The target is a bacterial HTH asnC-type domain-containing protein.

Target sequence: MAPSKKPKVELDRFDLAILAILQKDNTTPQRQIGEAVNLSAPAVQRRIKRMEETGVIRANVALIDPVSVNQALTILVEVEVESEQIALLDAAKAAFTAAPEVQQCYYVTGDVDFMLVVIVPTMADYEAFTRRMFFGNANIKRFRTFVTMDPVKVGLSVPI

Starting minibinder sequence: MDKLIDAAFKVLTEAYDKYSKEYYKLKAEGDKEALLSLTRLWKKEFANSSDITVEKSSKSSGGSTPIKVYLNEKTVENN

Predicted starting complex, target first:
Amino acid sequence: MAPSKKPKVELDRFDLAILAILQKDNTTPQRQIGEAVNLSAPAVQRRIKRMEETGVIRANVALIDPVSVNQALTILVEVEVESEQIALLDAAKAAFTAAPEVQQCYYVTGDVDFMLVVIVPTMADYEAFTRRMFFGNANIKRFRTFVTMDPVKVGLSVPI
Amino acid sequence: MDKLIDAAFKVLTEAYDKYSKEYYKLKAEGDKEALLSLTRLWKKEFANSSDITVEKSSKSSGGSTPIKVYLNEKTVENN
Repeated sequence: MAPSKKPKVELDRFDLAILAILQKDNTTPQRQIGEAVNLSAPAVQRRIKRMEETGVIRANVALIDPVSVNQALTILVEVEVESEQIALLDAAKAAFTAAPEVQQCYYVTGDVDFMLVVIVPTMADYEAFTRRMFFGNANIKRFRTFVTMDPVKVGLSVPI
Repeated sequence: MDKLIDAAFKVLTEAYDKYSKEYYKLKAEGDKEALLSLTRLWKKEFANSSDITVEKSSKSSGGSTPIKVYLNEKTVENN
């Protein structure tokens, strides 16, 4: 049995206001959130817990500056596959999902198949990544490399 | 195959290394005119080396299937 289907969650204006605060600073105390949105702290807690349990809040994690941990390169990669057979696409998705260098992976519309955000320390590490992930995969036809020069805006915030 | 991959990445790595050190030096010094000129050269040269295609022939008349590596649509072959 697959847990592939989330229940539909209806969010009210209080839920959205809480999410806006948490997305800016997830350490904001629930009492302070309550004062900002006109709810009691226990009401804020119940709403946050429900949003976590239902998957509206996907995770509670720290955002890390890559350069500070010696991950000096962020590389955008366009990937084109040979075959779009479902089994081969699922294998590619699983491989990219498992790869620690891949921060983000999107299966996209247009004239390429995947868009990756890859984080590595050096160009040599990028080469090793491509040998493992692209040259070691018969279904990869082409990839294009875009090394970021300036991370002008980097984040995962959702406009609310 | 390994030698073809090595050749393609040597070009890519050399293009990155050639410009990246000077770019960040000029950025730190605040020389905006020099930085702009270098940025244009770096983007142009890196674009020439950033597109890698692995062509795998599925049709062969009598031998092993050849593999070609392309860099910006130009063949990189180890002859």

All structures and binding effects described here are computed predictions, not laboratory measurements.

The first trial changes the binder's isoleucine 52 to tyrosine. Ile52, on the first strand, rests against the target's Phe135 and Phe143 and shares a backbone hydrogen bond with Phe143. Predicted binding is about the same, and isoleucine stays. Tyrosine keeps both interactions with Phe143 but loses Phe135, so its extra bulk appears to buy nothing.

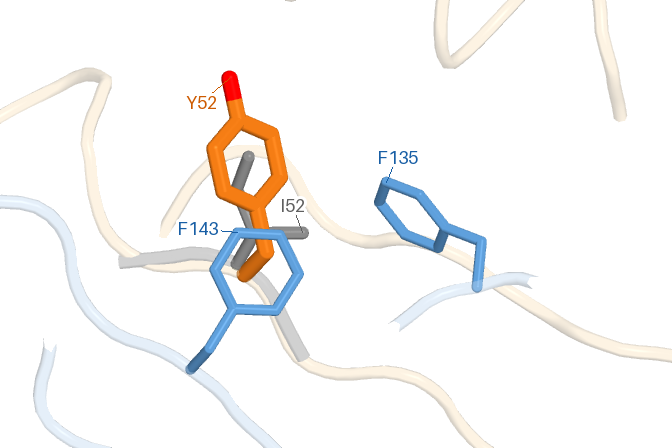
Isoleucine 52 to tyrosine beside the target's Phe135 and Phe143, with the old side chain gray, the new one orange and target residues blue. Throughout, dashed lines are the polar contacts of just the one model drawn; some don't hold up in repeat predictions, and the text doesn't count them.

Trial 2 changes phenylalanine 46 to tryptophan in the binder's second helix, where Phe46 lies against the target's Thr145 and Val147. Predicted affinity rises, and this becomes the working design. Tryptophan keeps those contacts, reaches the target's Met123 and hydrogen bonds to the Thr145 backbone. The gain probably comes from a broader ring that also carries an NH donor.

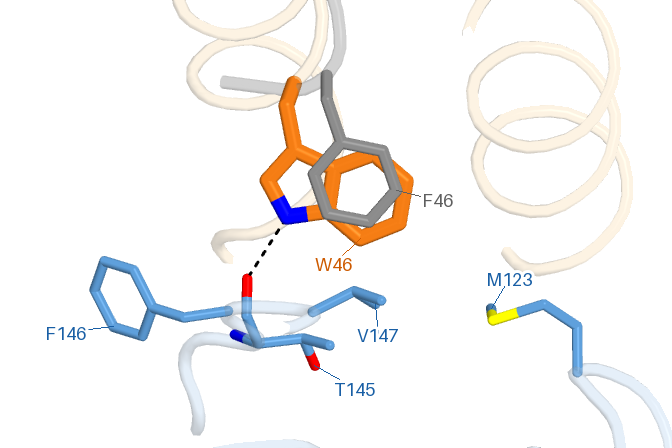
Phenylalanine 46 to tryptophan, with the target's Met123, Thr145 and Val147.

Trial 3 combines tryptophan 46 to asparagine with serine 50 to glycine. Ser50, in a binder loop, touches the target's Thr145 and pairs with its backbone, close to where Trp46 sits. The variant comes out behind in the prediction and is set aside. Asn46 makes no lasting contact, while Gly50 retains only the backbone bond. Lost packing is a likely cause, though a more flexible loop may contribute.

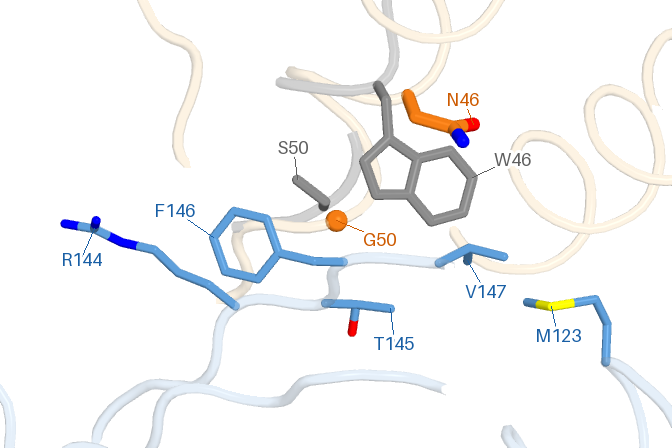
Tryptophan 46 to asparagine and serine 50 to glycine, near the target's Met123, Thr145 and Val147.

Trial 4 changes valine 69 to isoleucine on the binder's second strand, where valine only grazes the target's Phe135. Predicted affinity holds level, and the change is not adopted. The longer side chain does settle against Phe135, but that contact alone seems to matter little.

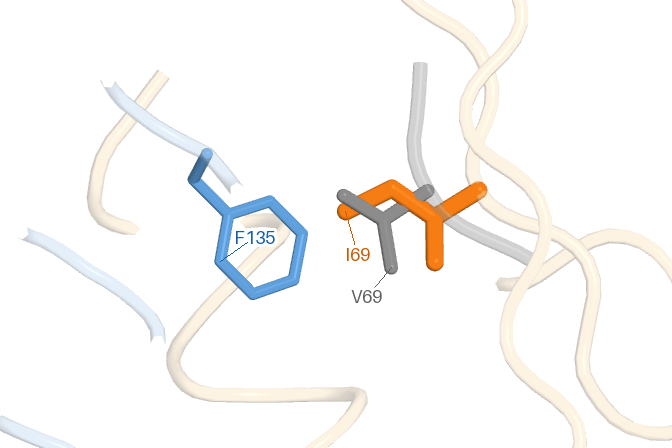
Valine 69 to isoleucine, next to the target's Phe135.

Trial 5 changes lysine 27 to leucine, lysine 43 to glutamate, aspartate 51 to alanine and valine 69 to isoleucine. Lys27 forms a salt bridge with the target's Asp150, and Asp51 with its Arg142 and Arg144; Lys43 and Val69 brush its Met149 and Phe135, respectively. Predicted binding is far weaker, and the set is discarded. No reliable bound arrangement emerges. Removing salt bridges is a plausible cause, but only Ile69 has been tested alone, and it was neutral.

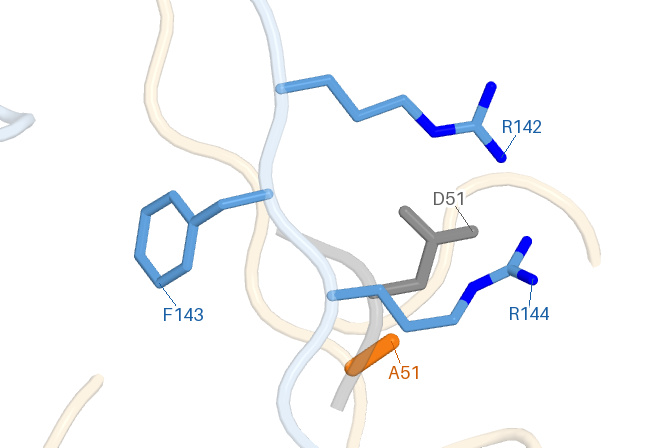
Aspartate 51 to alanine, overlaid on the earlier design's pose near the target's Arg142 and Arg144.

Trial 6 pairs aspartate 6 to lysine with lysine 56 to arginine. Asp6, in the binder's first helix, forms a salt bridge with the target's Arg131 but sits near the like-charged Glu127. Lys56, on the first strand, leans on the target's Ala138. The pair outperforms the working design in silico, and both changes are carried forward. Lys6 hardly engages either charged neighbor, while Arg56 keeps the Ala138 contact and hydrogen bonds to the target backbone at Phe134, Phe135, Asn137, Ala138 and Ile140. Arginine's forked tip suits backbone carbonyls at a helix end, although relief of repulsion at position 6 could also explain the gain.

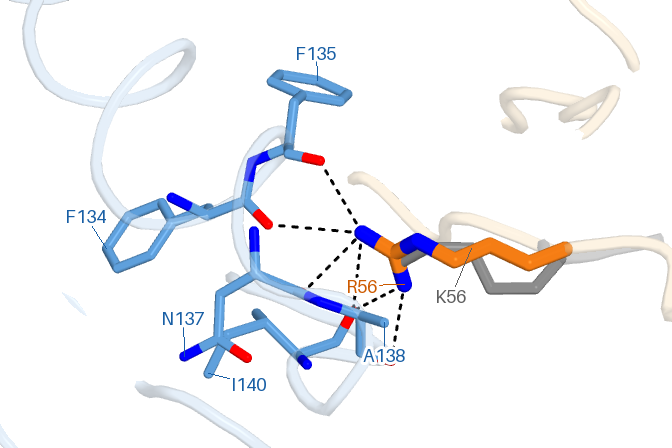
Lysine 56 to arginine, among the target's Phe134, Phe135, Asn137, Ala138 and Ile140.

Trial 7 changes lysine 6 to aspartate, serine 50 to phenylalanine, aspartate 51 to glutamate and arginine 56 to phenylalanine. Lys6 is scarcely in contact, Ser50 pairs with the target's Thr145, Asp51 engages its Arg142 and Arg144, and Arg56 holds the backbone around its Ala138. Predicted affinity falls sharply, and none of the changes is kept. The complex cannot be modelled with confidence. Phenylalanine cannot donate arginine's hydrogen bonds and Asp6 may restore repulsion, but the individual effects are unresolved.

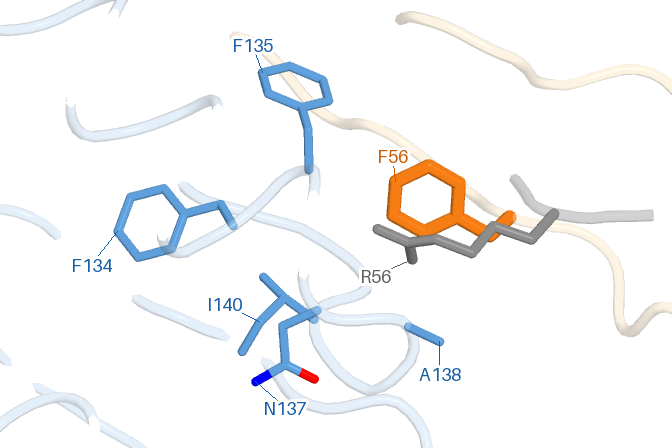
Arginine 56 to phenylalanine, placed on the earlier design's pose beside the target's Phe135, Asn137 and Ala138.

Trial 8 tests lysine 6 to glutamine with isoleucine 52 to glutamate. Lys6 skims the target's Glu127 and Arg131, whereas Ile52 nestles against its Phe135 and Phe143. This combination is expected to hurt badly and is dropped. Gln6 remains peripheral. Glu52 keeps its interactions with Phe143 but loses Phe135, and the binder's Ser50 loses its backbone bond to the target. Since tyrosine gave up Phe135 without penalty, the likelier problem is a charge placed among aromatic rings.

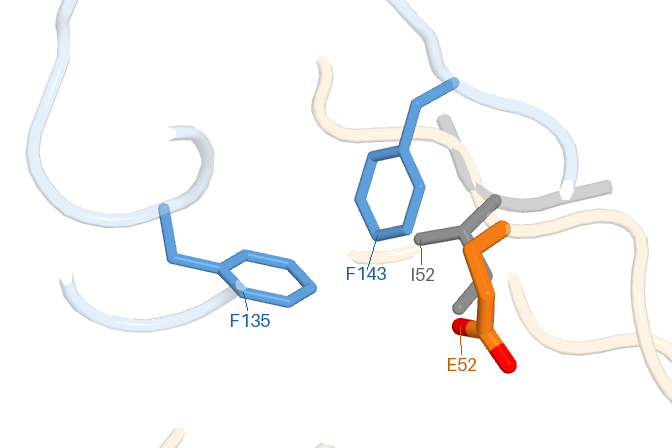
Isoleucine 52 to glutamate, with the target's Phe135 and Phe143.

Trial 9 changes isoleucine 5 to leucine and, again, lysine 6 to glutamine. Ile5 lies against the target's Arg131 and Phe135, with Lys6 at the margin. Predicted binding is weaker, so the working design stands. Leu5 adds contact with the target's Glu127, but the binder's Asp2 loses a hydrogen bond to Arg131 and its Thr13 no longer touches the target's Met123. The helix may sit less well, and either change could be responsible. The milder loss here does suggest that Glu52 did much of the damage in trial 8.

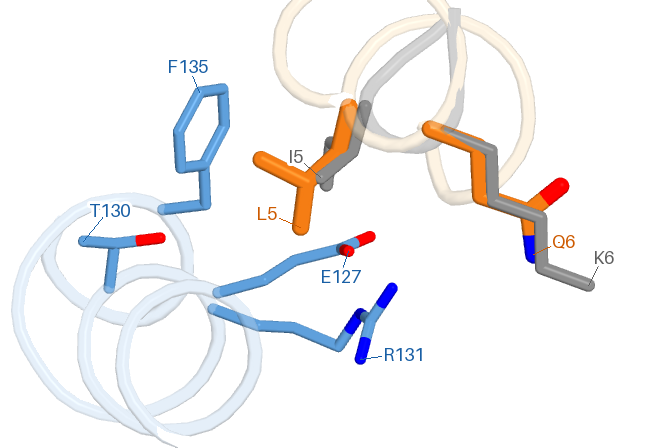
Isoleucine 5 to leucine and lysine 6 to glutamine, facing the target's Glu127, Arg131 and Phe135.

Trial 10 changes tryptophan 42 to phenylalanine in the binder's second helix, where Trp42 presses against the target's Met149. The variant underperforms in silico, and tryptophan is retained. Phe42 has no persistent target contact, and the binder's Tyr24 loses its hydrogen bond to the Met149 backbone. The larger ring seems necessary to reach the methionine and may steady the surrounding contacts.

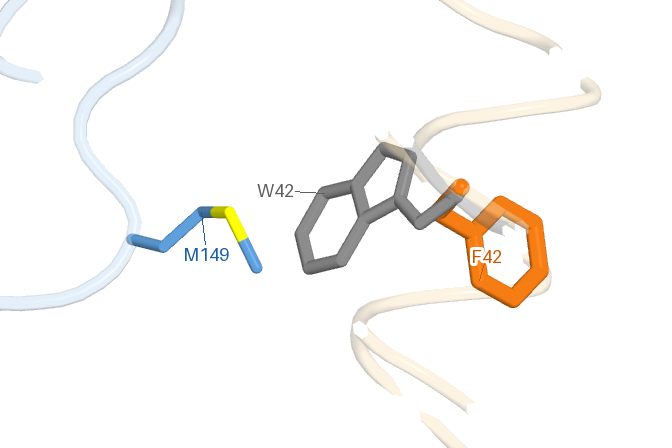
Tryptophan 42 to phenylalanine, near the target's Met149.

Trial 11 combines serine 49 to isoleucine with valine 54 to isoleucine. Ser49, in the second helix, has no regular contact with the target; Val54, on the first strand, touches its Phe135 and pairs with the backbone of its Lys141. The variant comes out ahead in the prediction and becomes the working design. Ile49 stays off the target, while Ile54 keeps valine's interactions and reaches the target's Phe134. Fuller packing of this aromatic patch may be the reason, although the binder's Ile52 slips off Phe135 and an indirect effect of Ile49 remains possible.

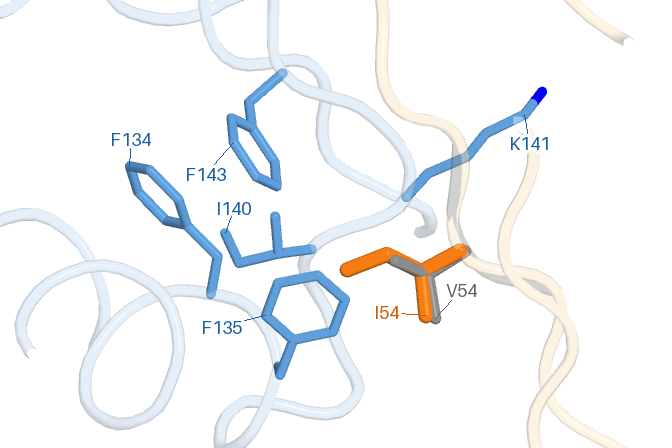
Valine 54 to isoleucine, beside the target's Phe134, Phe135 and Lys141.

Trial 12 changes lysine 6 to arginine and aspartate 51 to tyrosine. Lys6 is marginal, while Asp51 forms salt bridges with the target's Arg142 and Arg144. Predicted affinity is essentially unchanged, and neither change is taken up. Arg6 approaches the target's like-charged Arg131. Tyr51 lies against both Arg142 and Arg144 and hydrogen bonds to the former, suggesting that a polar aromatic ring can stand in for the salt bridges.

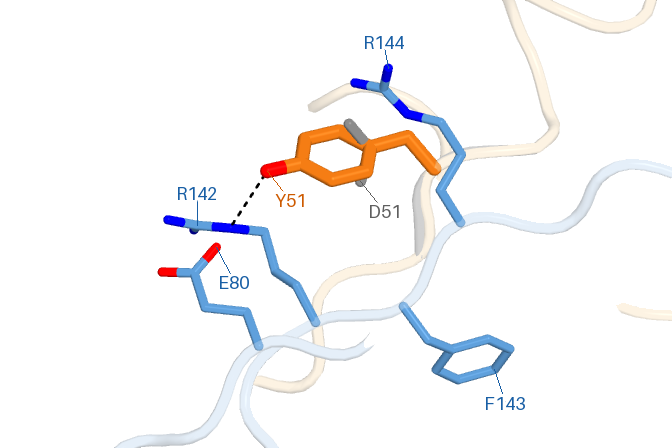
Aspartate 51 to tyrosine, with the target's Arg142 and Arg144.

Trial 13 pairs serine 50 to tyrosine with arginine 56 to glutamine. Ser50 contacts the target's Thr145, and Arg56 bonds to the backbone around its Ala138. The variant draws level in the prediction, leaving the working design as it is. Tyr50 keeps the backbone bond and spreads over the target's Arg144, Thr145 and Phe146, while Gln56 only brushes Ala138. A gain may be offsetting a loss, or Arg56 may matter less than its hydrogen bonds imply.

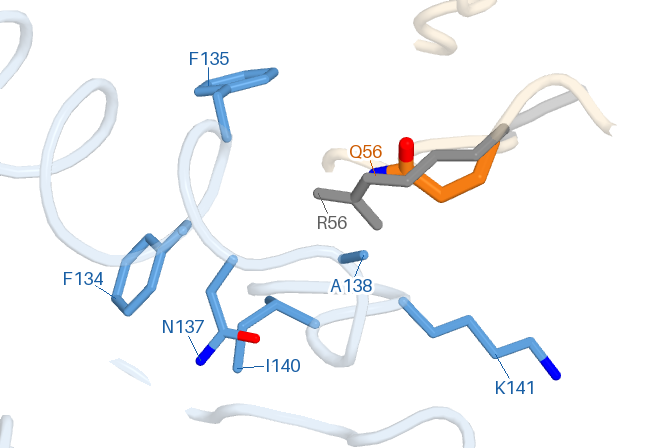
Arginine 56 to glutamine, near the target's Phe135, Asn137 and Ala138.

Trial 14 changes leucine 38 to valine, serine 50 to leucine, valine 69 to isoleucine and asparagine 78 to aspartate. Ser50 meets the target's Thr145 and Val69 now touches its Phe135, while Leu38 and Asn78 have no stable target contacts. Together the changes are expected to help, and all enter the working design. Leu50 preserves the backbone bond and lies against the target's Arg144 and Phe146. Ile69 stays on Phe135, and Val38 and Asp78 remain off the interface. The nonpolar contact at position 50 is the most visible explanation, though it is not tested separately.

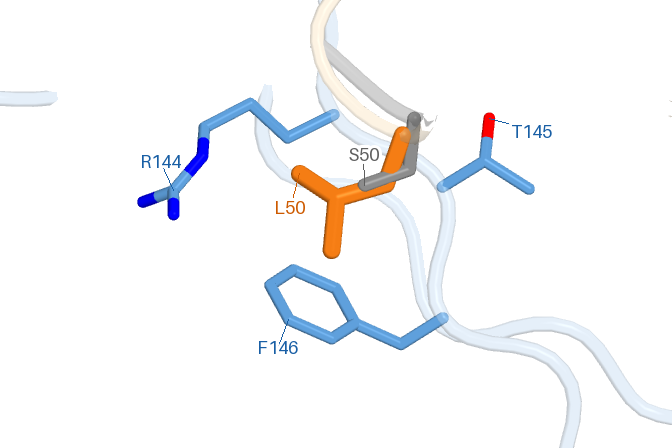
Serine 50 to leucine, alongside the target's Arg144, Thr145 and Phe146.

Trial 15 changes leucine 50 to valine, replacing the side chain that covers the target's Arg144 and Phe146. Predicted binding is comparable, and leucine remains. Valine keeps those contacts and the backbone bond and also touches the target's Thr145, so this site apparently accepts more than one nonpolar shape.

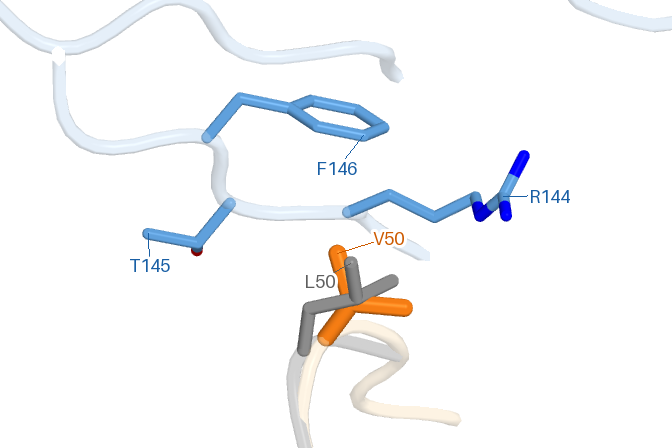
Leucine 50 to valine, with the target's Arg144, Thr145 and Phe146.

Trial 16 changes lysine 6 to arginine, leucine 50 to lysine, isoleucine 52 to phenylalanine and isoleucine 69 to lysine. Lys6 is peripheral, Leu50 covers the target's Arg144 and Phe146, and Ile52 and Ile69 both touch its Phe135, with Ile52 also on Phe143. Predicted affinity falls, and the set is not kept. Phe52 preserves isoleucine's contacts, but Arg6 and Lys50 approach the target's Arg131 and Arg144, respectively, and Lys69 lies against Phe135. Charge repulsion and a lysine on a nonpolar patch are both plausible costs.

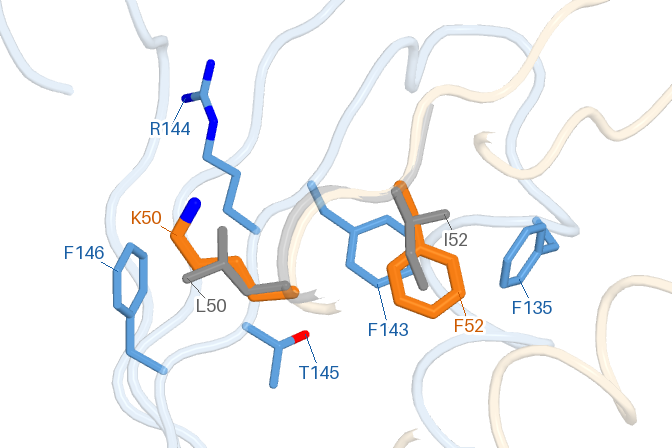
Leucine 50 to lysine and isoleucine 52 to phenylalanine, near the target's Phe135, Phe143, Arg144 and Phe146.

The best design is the one from trial 14, with predicted binding far stronger than at the start and a confidently modelled interface. It carries Lys6, Val38, Trp46, Ile49, Leu50, Ile54, Arg56, Ile69 and Asp78.

Final sequence: MDKLIKAAFKVLTEAYDKYSKEYYKLKAEGDKEALLSVTRLWKKEWANILDITIERSSKSSGGSTPIKIYLNEKTVEDN

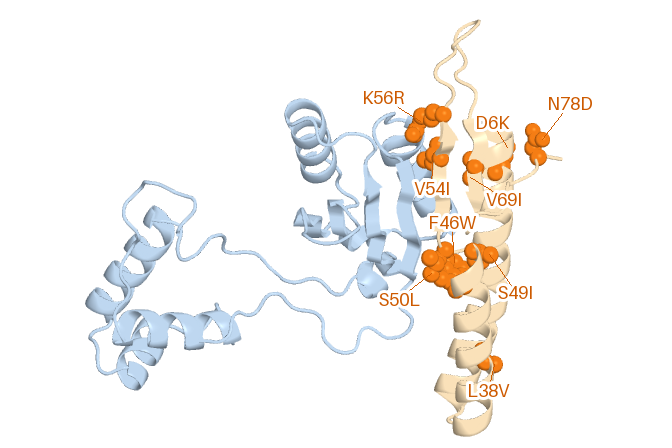
The final complex, with the target pale blue, the binder pale orange and side chains that differ from the start as orange spheres.

The predictions favor a binder that pairs its backbone with the target's strand at Lys141, Phe143 and Thr145, through binder positions 54, 52 and 50, and covers the neighboring nonpolar surface. Isoleucines at binder positions 5, 52, 54 and 69 join Phe9 around the target's Phe135, while the binder's Leu12 and Tyr16 cover the target's Met123. The clearest preferences are for tryptophan at binder position 42, against the target's Met149, and at 46, where it meets the target's Val147 and Thr145 backbone. Position 50 suits leucine or valine.

Among the polar contacts, the favored designs keep the binder's Asp2 near the target's Arg131 and its Lys27 near the target's Asp150. They offer aspartate or tyrosine at 51 to the target's Arg142 and Arg144, and arginine at 56 to the backbone around its Ala138, though that evidence comes from combined changes. The predictions argue against shrinking either tryptophan and, less directly, against stripping out salt bridges without replacement, putting charges on the aromatic patch, or setting a positive side chain at 50 beside the target's Arg144.